# Designing a nanobody against an Lrp/AsnC ligand binding domain

The target was an Lrp/AsnC ligand binding domain-containing protein from a Paracoccaceae bacterium.

Target sequence: MHCVFVQFRCTPGRTYEVATAIYDREIVSELFSTSGEWDLIAKVYVPDGADIGHYLSENLFDVPGISRTLTTMTFKAF

Starting nanobody, numbered sequentially rather than by an antibody scheme: QVQLVESGGGLVQAGGSLRLSCAASGSISSLNMMGWYRQAPGKQRDFLAVILRSERTTYADSVKGRFTISRDNAKNTAYLQMNSLKVEDTAVYYCAANEPANMRDPYWGQGTQVTVSS

Co-folded model of the target and the binder:
Amino acid sequence: MHCVFVQFRCTPGRTYEVATAIYDREIVSELFSTSGEWDLIAKVYVPDGADIGHYLSENLFDVPGISRTLTTMTFKAF
Amino acid sequence: QVQLVESGGGLVQAGGSLRLSCAASGSISSLNMMGWYRQAPGKQRDFLAVILRSERTTYADSVKGRFTISRDNAKNTAYLQMNSLKVEDTAVYYCAANEPANMRDPYWGQGTQVTVSS
Repeated sequence: MHCVFVQFRCTPGRTYEVATAIYDREIVSELFSTSGEWDLIAKVYVPDGADIGHYLSENLFDVPGISRTLTTMTFKAF
Repeated sequence: QVQLVESGGGLVQAGGSLRLSCAASGSISSLNMMGWYRQAPGKQRDFLAVILRSERTTYADSVKGRFTISRDNAKNTAYLQMNSLKVEDTAVYYCAANEPANMRDPYWGQGTQVTVSS
């Protein structure tokens, strides 16, 4: 599998609820709260060759209270 | 150490069906995700399907509607039901699985040959 980072903006007042739901997903290895424009950042594993957009929508983005996402692709882990 | 063993491959006519099995054994407590890939001669290994411990599934567009992945968590076994087989489905089919502690580096099976004749 390969790694991507997903940042979440949550509906105001729902960040903890969203974080709890995302933390329990099998594809999430780490989850952090962040300052600034985004509320959360997750380290997420995706099967090599899978459609990333469909995979994330089916396995991560169905959590109520997410208002925006940004997915950052990675190429190499050091 | 985990070992994956694929079975159920063989020769089938176009339009036919096969069911592949992938049994995990060895020093495991649970597998987080299990998946199927295939490789035809001279081509890259293609993703087909993945199933999570929760039984959530994702399919490649090329097989969606024809192939169904399932799993039996008590047996640490995944299945691939392949219907409406085409000559272009001819390949070696590989099972892959990840433990929760190592999602980057899957275990791989040795593969099972599927040959679809016209």

All structures and changes in binding were predicted by a computational model, and none was measured.

## 1. Ser54Asn/Met103Pro/Pro106Met

With the binder mutations Ser54Asn/Met103Pro/Pro106Met, computed binding went up. In CDR2, Ser54 had hydrogen-bonded to target Glu26, whereas Asn54 reached the backbone of target Arg25. In CDR3, Pro103 preserved the packing against target Tyr45, and the longer Met106 settled against target Met1, which proline had only grazed.

Elsewhere, binder Arg53 gained a salt bridge with target Glu26, and binder Tyr37 a hydrogen bond to the backbone of target Asp48. No single mutation could be credited, and all three passed into the current lead.

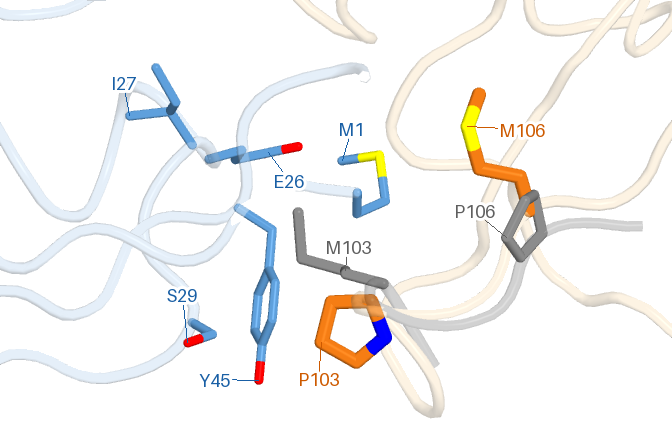
Met103Pro/Pro106Met near target Met1, Ser29 and Tyr45, with old side chains in gray, new ones in orange and target residues in blue. Here and below, any dashes link polar atoms that lie close in one sampled model; the text follows the consensus of the predictions, so the two can differ.

## 2. Arg53Lys/Asn54Trp/Thr58Met

The CDR2 variant Arg53Lys/Asn54Trp/Thr58Met was predicted to bind more weakly than the current lead and was dropped. Lys53 kept the salt bridge with target Glu26, and Trp54 engaged that same glutamate in place of the target Arg25 backbone. Met58 spread over target Ala50, Asp51, His54 and Tyr55 but lacked threonine's hydrogen bonds to target Glu58 and Asn59. The added packing may not have repaid the lost polar contacts.

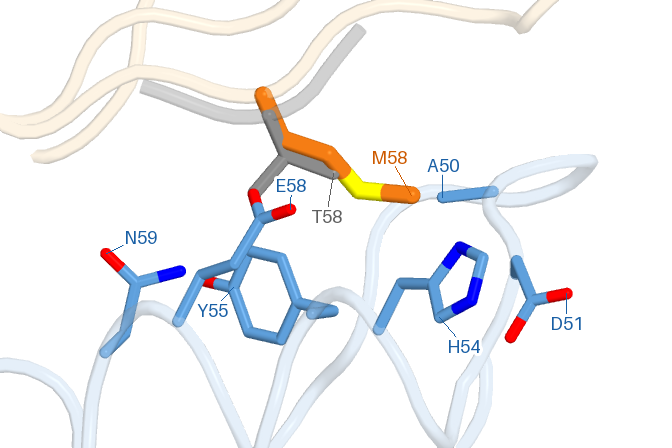
Thr58Met among target Ala50, Asp51, His54, Tyr55, Glu58 and Asn59.

## 3. Met33Leu

Met33Leu, in CDR1, improved the modelled interface and joined the current lead. Methionine had rested against target Met1 and Pro47. Leucine kept the proline contact, and in later models touched target Met1 too, while binder Pro103 gained packing against target Ser29. Leucine is similarly hydrophobic but less flexible, so it may have filled this site at a lower cost in ordering.

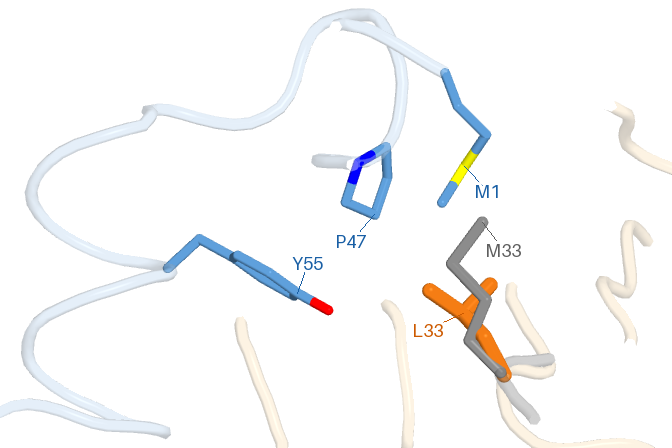
Met33Leu beside target Met1, Pro47 and Tyr55.

## 4. Thr57Ile/Pro103Arg/Asp105Arg

Thr57Ile/Pro103Arg/Asp105Arg was inferior by the score, so the current lead stood. Binder positions 57 and 105 had little contact before or after. Arg103 retained proline's packing against target Ser29 and Tyr45, reached target Val28 and hydrogen-bonded to the backbone of target Glu26. However, binder Lys64 lost a salt bridge with target Glu58. That loss, or a more mobile CDR3 without proline, could have outweighed the gains.

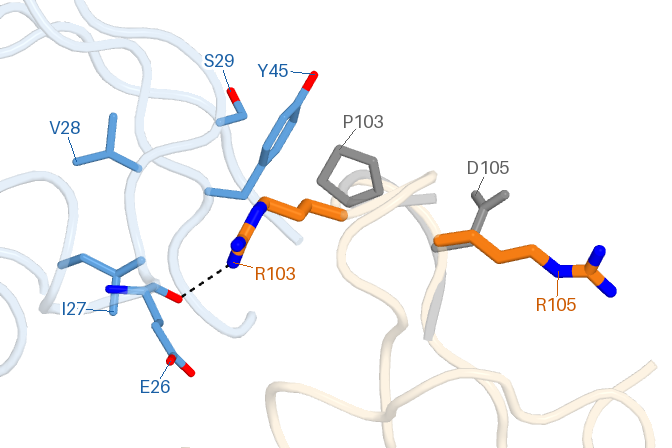
Pro103Arg/Asp105Arg with target Glu26, Val28, Ser29 and Tyr45.

## 5. Leu33Glu

Leu33Glu made the nanobody far less likely to bind, by the model, and was discarded. Leucine had lain against target Pro47, but the variant could not be placed reliably on the target, leaving no new contacts to interpret. A plausible cause was the cost of stripping water from a carboxylate to bury it against a nonpolar surface.

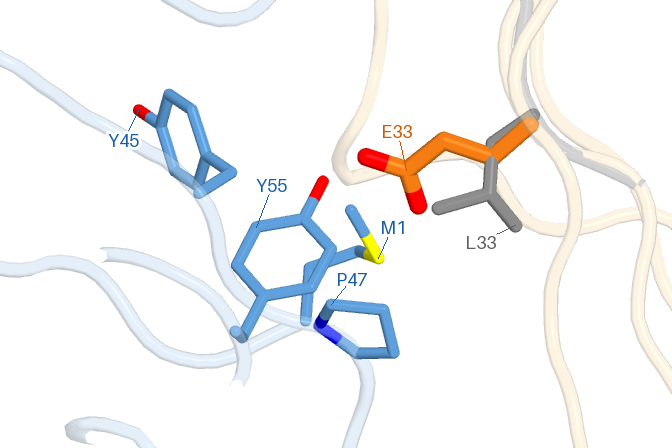
Leu33Glu superimposed on the earlier design's pose, near target Met1, Tyr45, Pro47 and Tyr55.

## 6. Asn32Gln

Computed binding stayed about level with Asn32Gln, which was not retained. Both amides hydrogen-bonded from CDR1 to the backbone of target Glu26, and neighbouring binder Leu33 picked up contact with target Met1. The site apparently had room for an extra methylene group without losing its hydrogen bond.

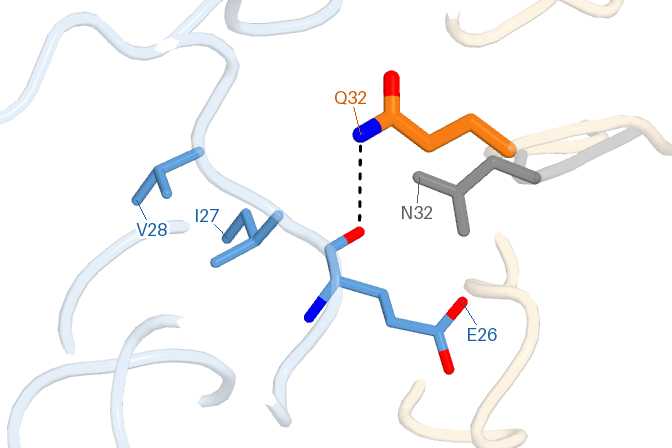
Asn32Gln alongside target Glu26, Ile27 and Val28.

## 7. Leu52Asn

The Leu52Asn variant was predicted to bind more tightly and became the current lead. Leucine had leaned on target Asn59, whereas asparagine hydrogen-bonded to the backbone of target Arg25. Its CDR2 neighbours also adjusted. Binder Asn54 gained a bond to the backbone of target Asp24, and binder Arg56 moved against target Ile27, giving up target Glu58, Asn59 and a salt bridge with Asp62.

The target's Asp24 and Arg25 lay at the end of a helix, where backbone groups often lack partners. Small amides probably suited this spot by supplying them.

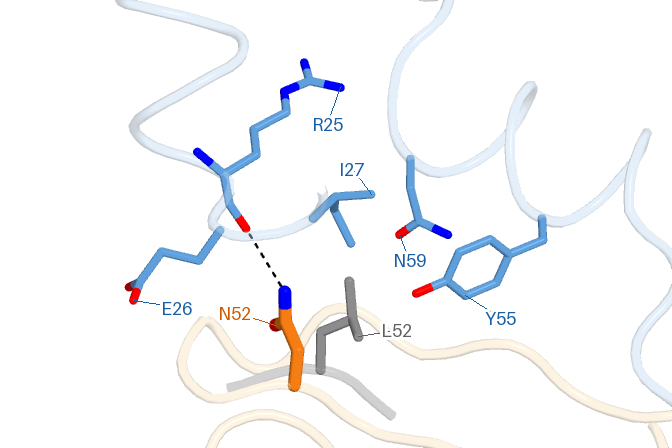
Leu52Asn with target Arg25, Glu26, Ile27, Tyr55 and Asn59.

## 8. Val50Ile/Arg56Ile/Met106Tyr

After Val50Ile/Arg56Ile/Met106Tyr, computed binding fell steeply, and none of the three was kept. In the current lead, Val50 had contacted target Pro47, Arg56 target Arg25 and Ile27, and Met106 target Met1. The model found no dependable arrangement for the variant. Branched or bulkier replacements may have fitted these sites poorly, but their effects could not be separated.

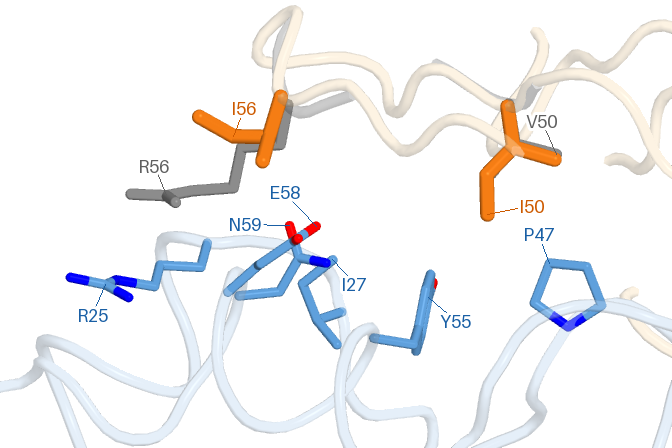
Val50Ile/Arg56Ile overlaid on the earlier design's pose, with target Arg25, Ile27, Pro47 and Tyr55.

## 9. Ser30Asp/Ala101Ser/Arg104Glu

Ser30Asp/Ala101Ser/Arg104Glu was roughly equivalent by the score and left the current lead in place. Binder positions 30 and 101 made no lasting contact in either form. At 104, glutamate lay against target Tyr45 just as arginine had. Tolerance of this charge reversal suggested that the contact depended on the side chain's aliphatic stem more than on its charged tip.

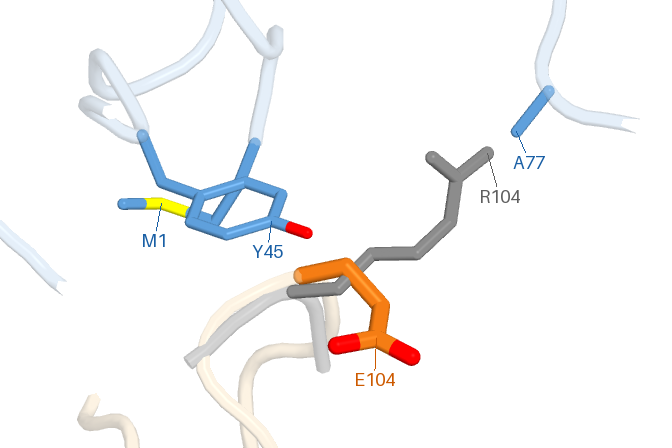
Arg104Glu near target Met1, Tyr45 and Ala77.

## 10. Pro103Ser

The modelled interface deteriorated sharply with Pro103Ser, so proline stayed. Its ring had packed against target Ser29 and Tyr45, while serine only brushed target Met1 and Tyr45. Farther away, binder Phe47 lost target Pro47, and binder Arg56 shifted from target Ile27 toward Asn59 and Asp62. Proline probably provided both a nonpolar surface for the tyrosine and a loop shape that helped seat the whole binder.

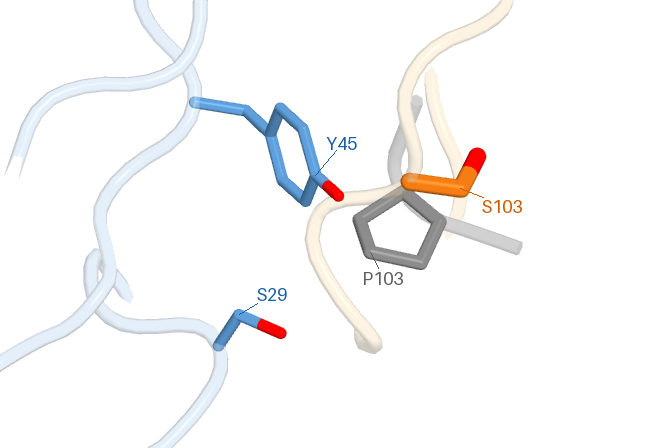
Pro103Ser beside target Ser29 and Tyr45.

## 11. Glu55Gly

Glu55Gly was predicted to bind about as tightly as the current lead and was not adopted. Neither residue held a stable contact with the target, which likely explained why the side chain was dispensable even in the middle of CDR2.

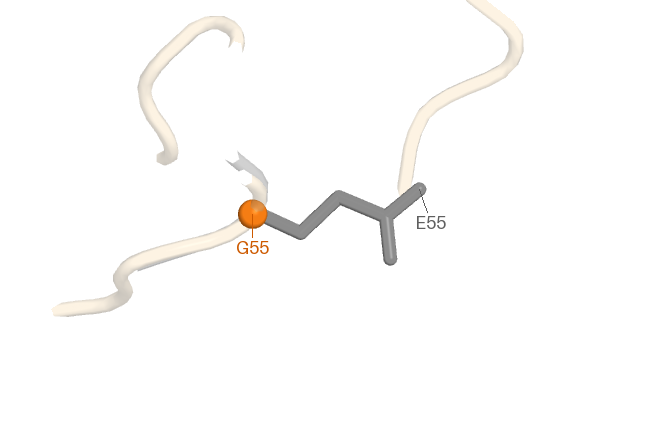
Glu55Gly, with no target residue near enough to draw.

## 12. Leu33Met/Asn54Ser/Glu55Arg

Leu33Met/Asn54Ser/Glu55Arg left computed binding essentially unchanged, and the current lead remained. Met33 touched target Tyr55 as well as Met1 and Pro47. Ser54 kept a hydrogen bond to target Glu26 but lost those to the backbone of target Asp24 and Arg25, and Arg55 found no steady partner. Given those losses and leucine's earlier advantage, the contacts did not readily explain the tie.

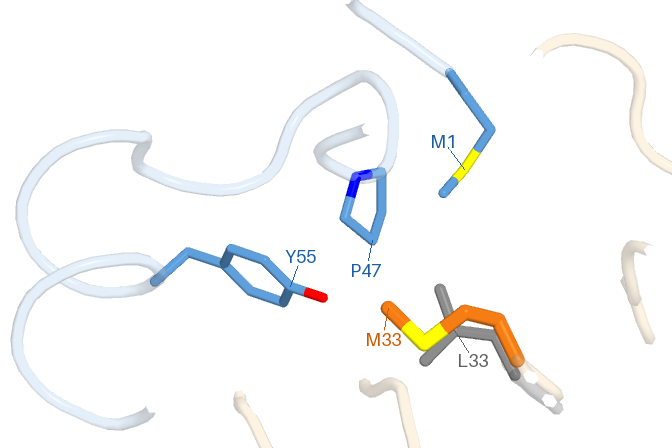
Leu33Met with target Met1, Pro47 and Tyr55.

## 13. Leu33Val/Arg104Gly/Met106Gly

Leu33Val/Arg104Gly/Met106Gly was far inferior by the score and was set aside. The shorter Val33 scarcely reached target Pro47 and no longer packed against target Met1. The glycines removed the contacts of position 104 with target Tyr45 and position 106 with target Met1, and binder Phe47 also parted from target Pro47. Lost packing and a looser CDR3 probably both contributed.

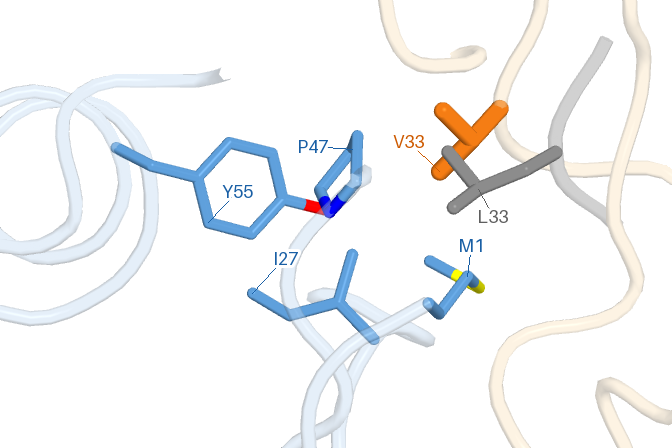
Leu33Val near target Met1, Ile27, Pro47 and Tyr55.

## 14. Arg56Ser

With Arg56Ser, the nanobody was predicted to bind much more weakly, so arginine was kept. It had packed against target Arg25 and Ile27, despite sharing the former's positive charge. Serine removed that repulsion and hydrogen-bonded to target Asn59, but the packing vanished. Binder Asn52 and Asn54 also lost their respective bonds to the backbone of target Arg25 and Asp24. The long side chain may therefore have held CDR2 in position, a benefit exceeding its electrostatic cost.

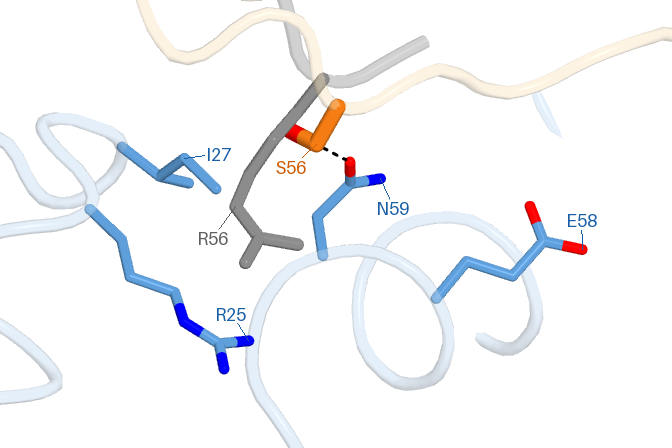
Arg56Ser among target Arg25, Ile27, Glu58 and Asn59.

## 15. Leu33Gln/Thr57Met/Arg104His

By the model, Leu33Gln/Thr57Met/Arg104His was much less likely to bind, and it went no further. Leu33 had covered target Met1 and Pro47, Arg104 had met target Tyr45, and Thr57 had only skimmed target Glu58. No trustworthy complex emerged for the variant. The resemblance to Leu33Glu made polarity at position 33 a suspect, although the other mutations could have contributed.

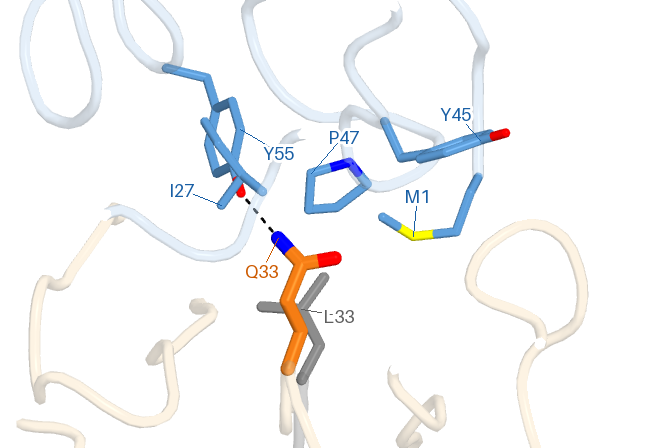
Leu33Gln with target Met1, Ile27, Tyr45, Pro47 and Tyr55.

## 16. Ile28Thr

The modelled interface was about as good with Ile28Thr as without it, and the mutation was not carried forward. This CDR1 position had no persistent contact with the target in either form. Binder Asn54 lost its bond to the backbone of target Arg25, with no evident penalty.

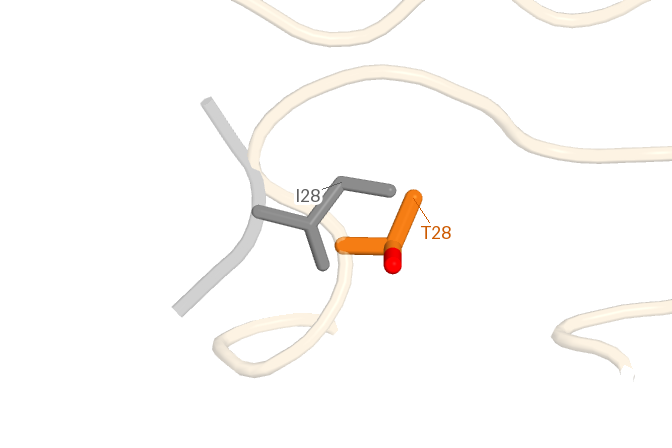
Ile28Thr, with no target residue within drawing range.

## 17. Thr58Ile

Computed binding went down with Thr58Ile, and threonine was retained. It had combined packing against target Tyr55 with a hydrogen bond to target Asn59. Isoleucine contacted target His54, Tyr55 and Glu58 but had no hydroxyl to offer. As in the variant containing Thr58Met, broader nonpolar contact seemed a poor substitute for hydrogen bonding.

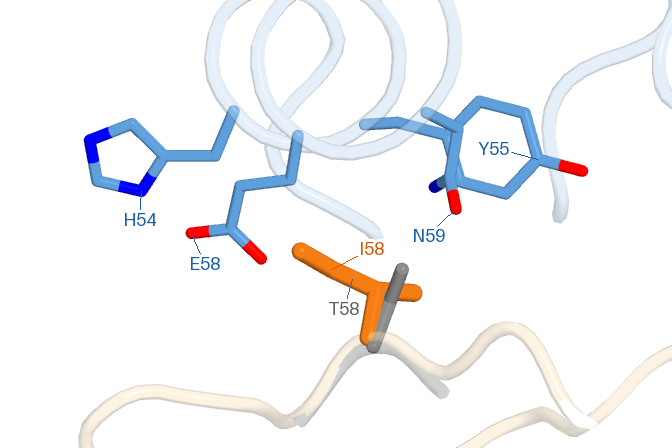
Thr58Ile beside target His54, Tyr55, Glu58 and Asn59.

## The resulting design

The best design was variant 7, carrying Met33Leu/Leu52Asn/Ser54Asn/Met103Pro/Pro106Met. It was far superior to the starting nanobody by the score, and its interface was predicted with confidence.

Final sequence: QVQLVESGGGLVQAGGSLRLSCAASGSISSLNLMGWYRQAPGKQRDFLAVINRNERTTYADSVKGRFTISRDNAKNTAYLQMNSLKVEDTAVYYCAANEPANPRDMYWGQGTQVTVSS

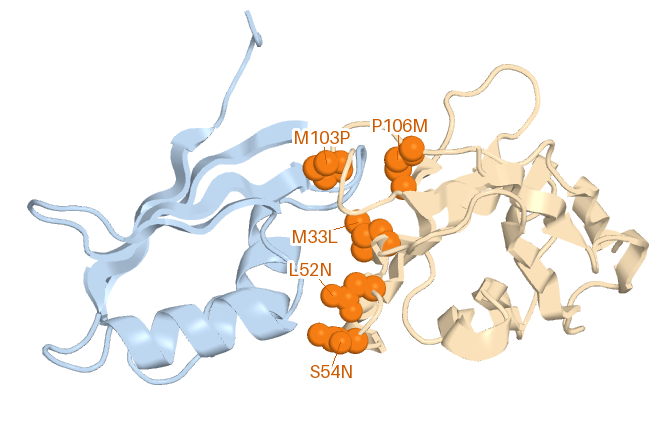
The whole final complex, with the target in pale blue, the binder in pale orange and side chains that differ from the start as orange spheres.

## What this target wants from a binder

The predictions favored nonpolar cover for target Met1, Tyr45 and Pro47. On the binder, single mutations supported leucine at 33 and the rigid proline at 103. Binder Phe47, Val50 and Met106 completed this surface, along with a side chain at 104 long enough to reach the tyrosine, apparently of either charge.

Around target Asp24, Arg25 and Glu26, they favored polar partners: an amide at binder position 32, asparagine at 52, a small hydrogen-bonding residue at 54 and a positive charge at 53, though not all were tested alone. They also favored the long binder Arg56 against target Arg25 and Ile27, and the hydroxyl of binder Thr58 at target Asn59. Framework Tyr37 added a bond to the backbone of target Asp48, while binder positions 28, 30, 55 and 101 tolerated the changes tried.

The model argued against glutamate at binder position 33, serine at 56 or 103, and a purely hydrophobic residue at 58. Combined mutations also cautioned against a polar or shorter residue at 33 and glycines at 104 and 106. Extra contacts alone did not reliably raise computed binding.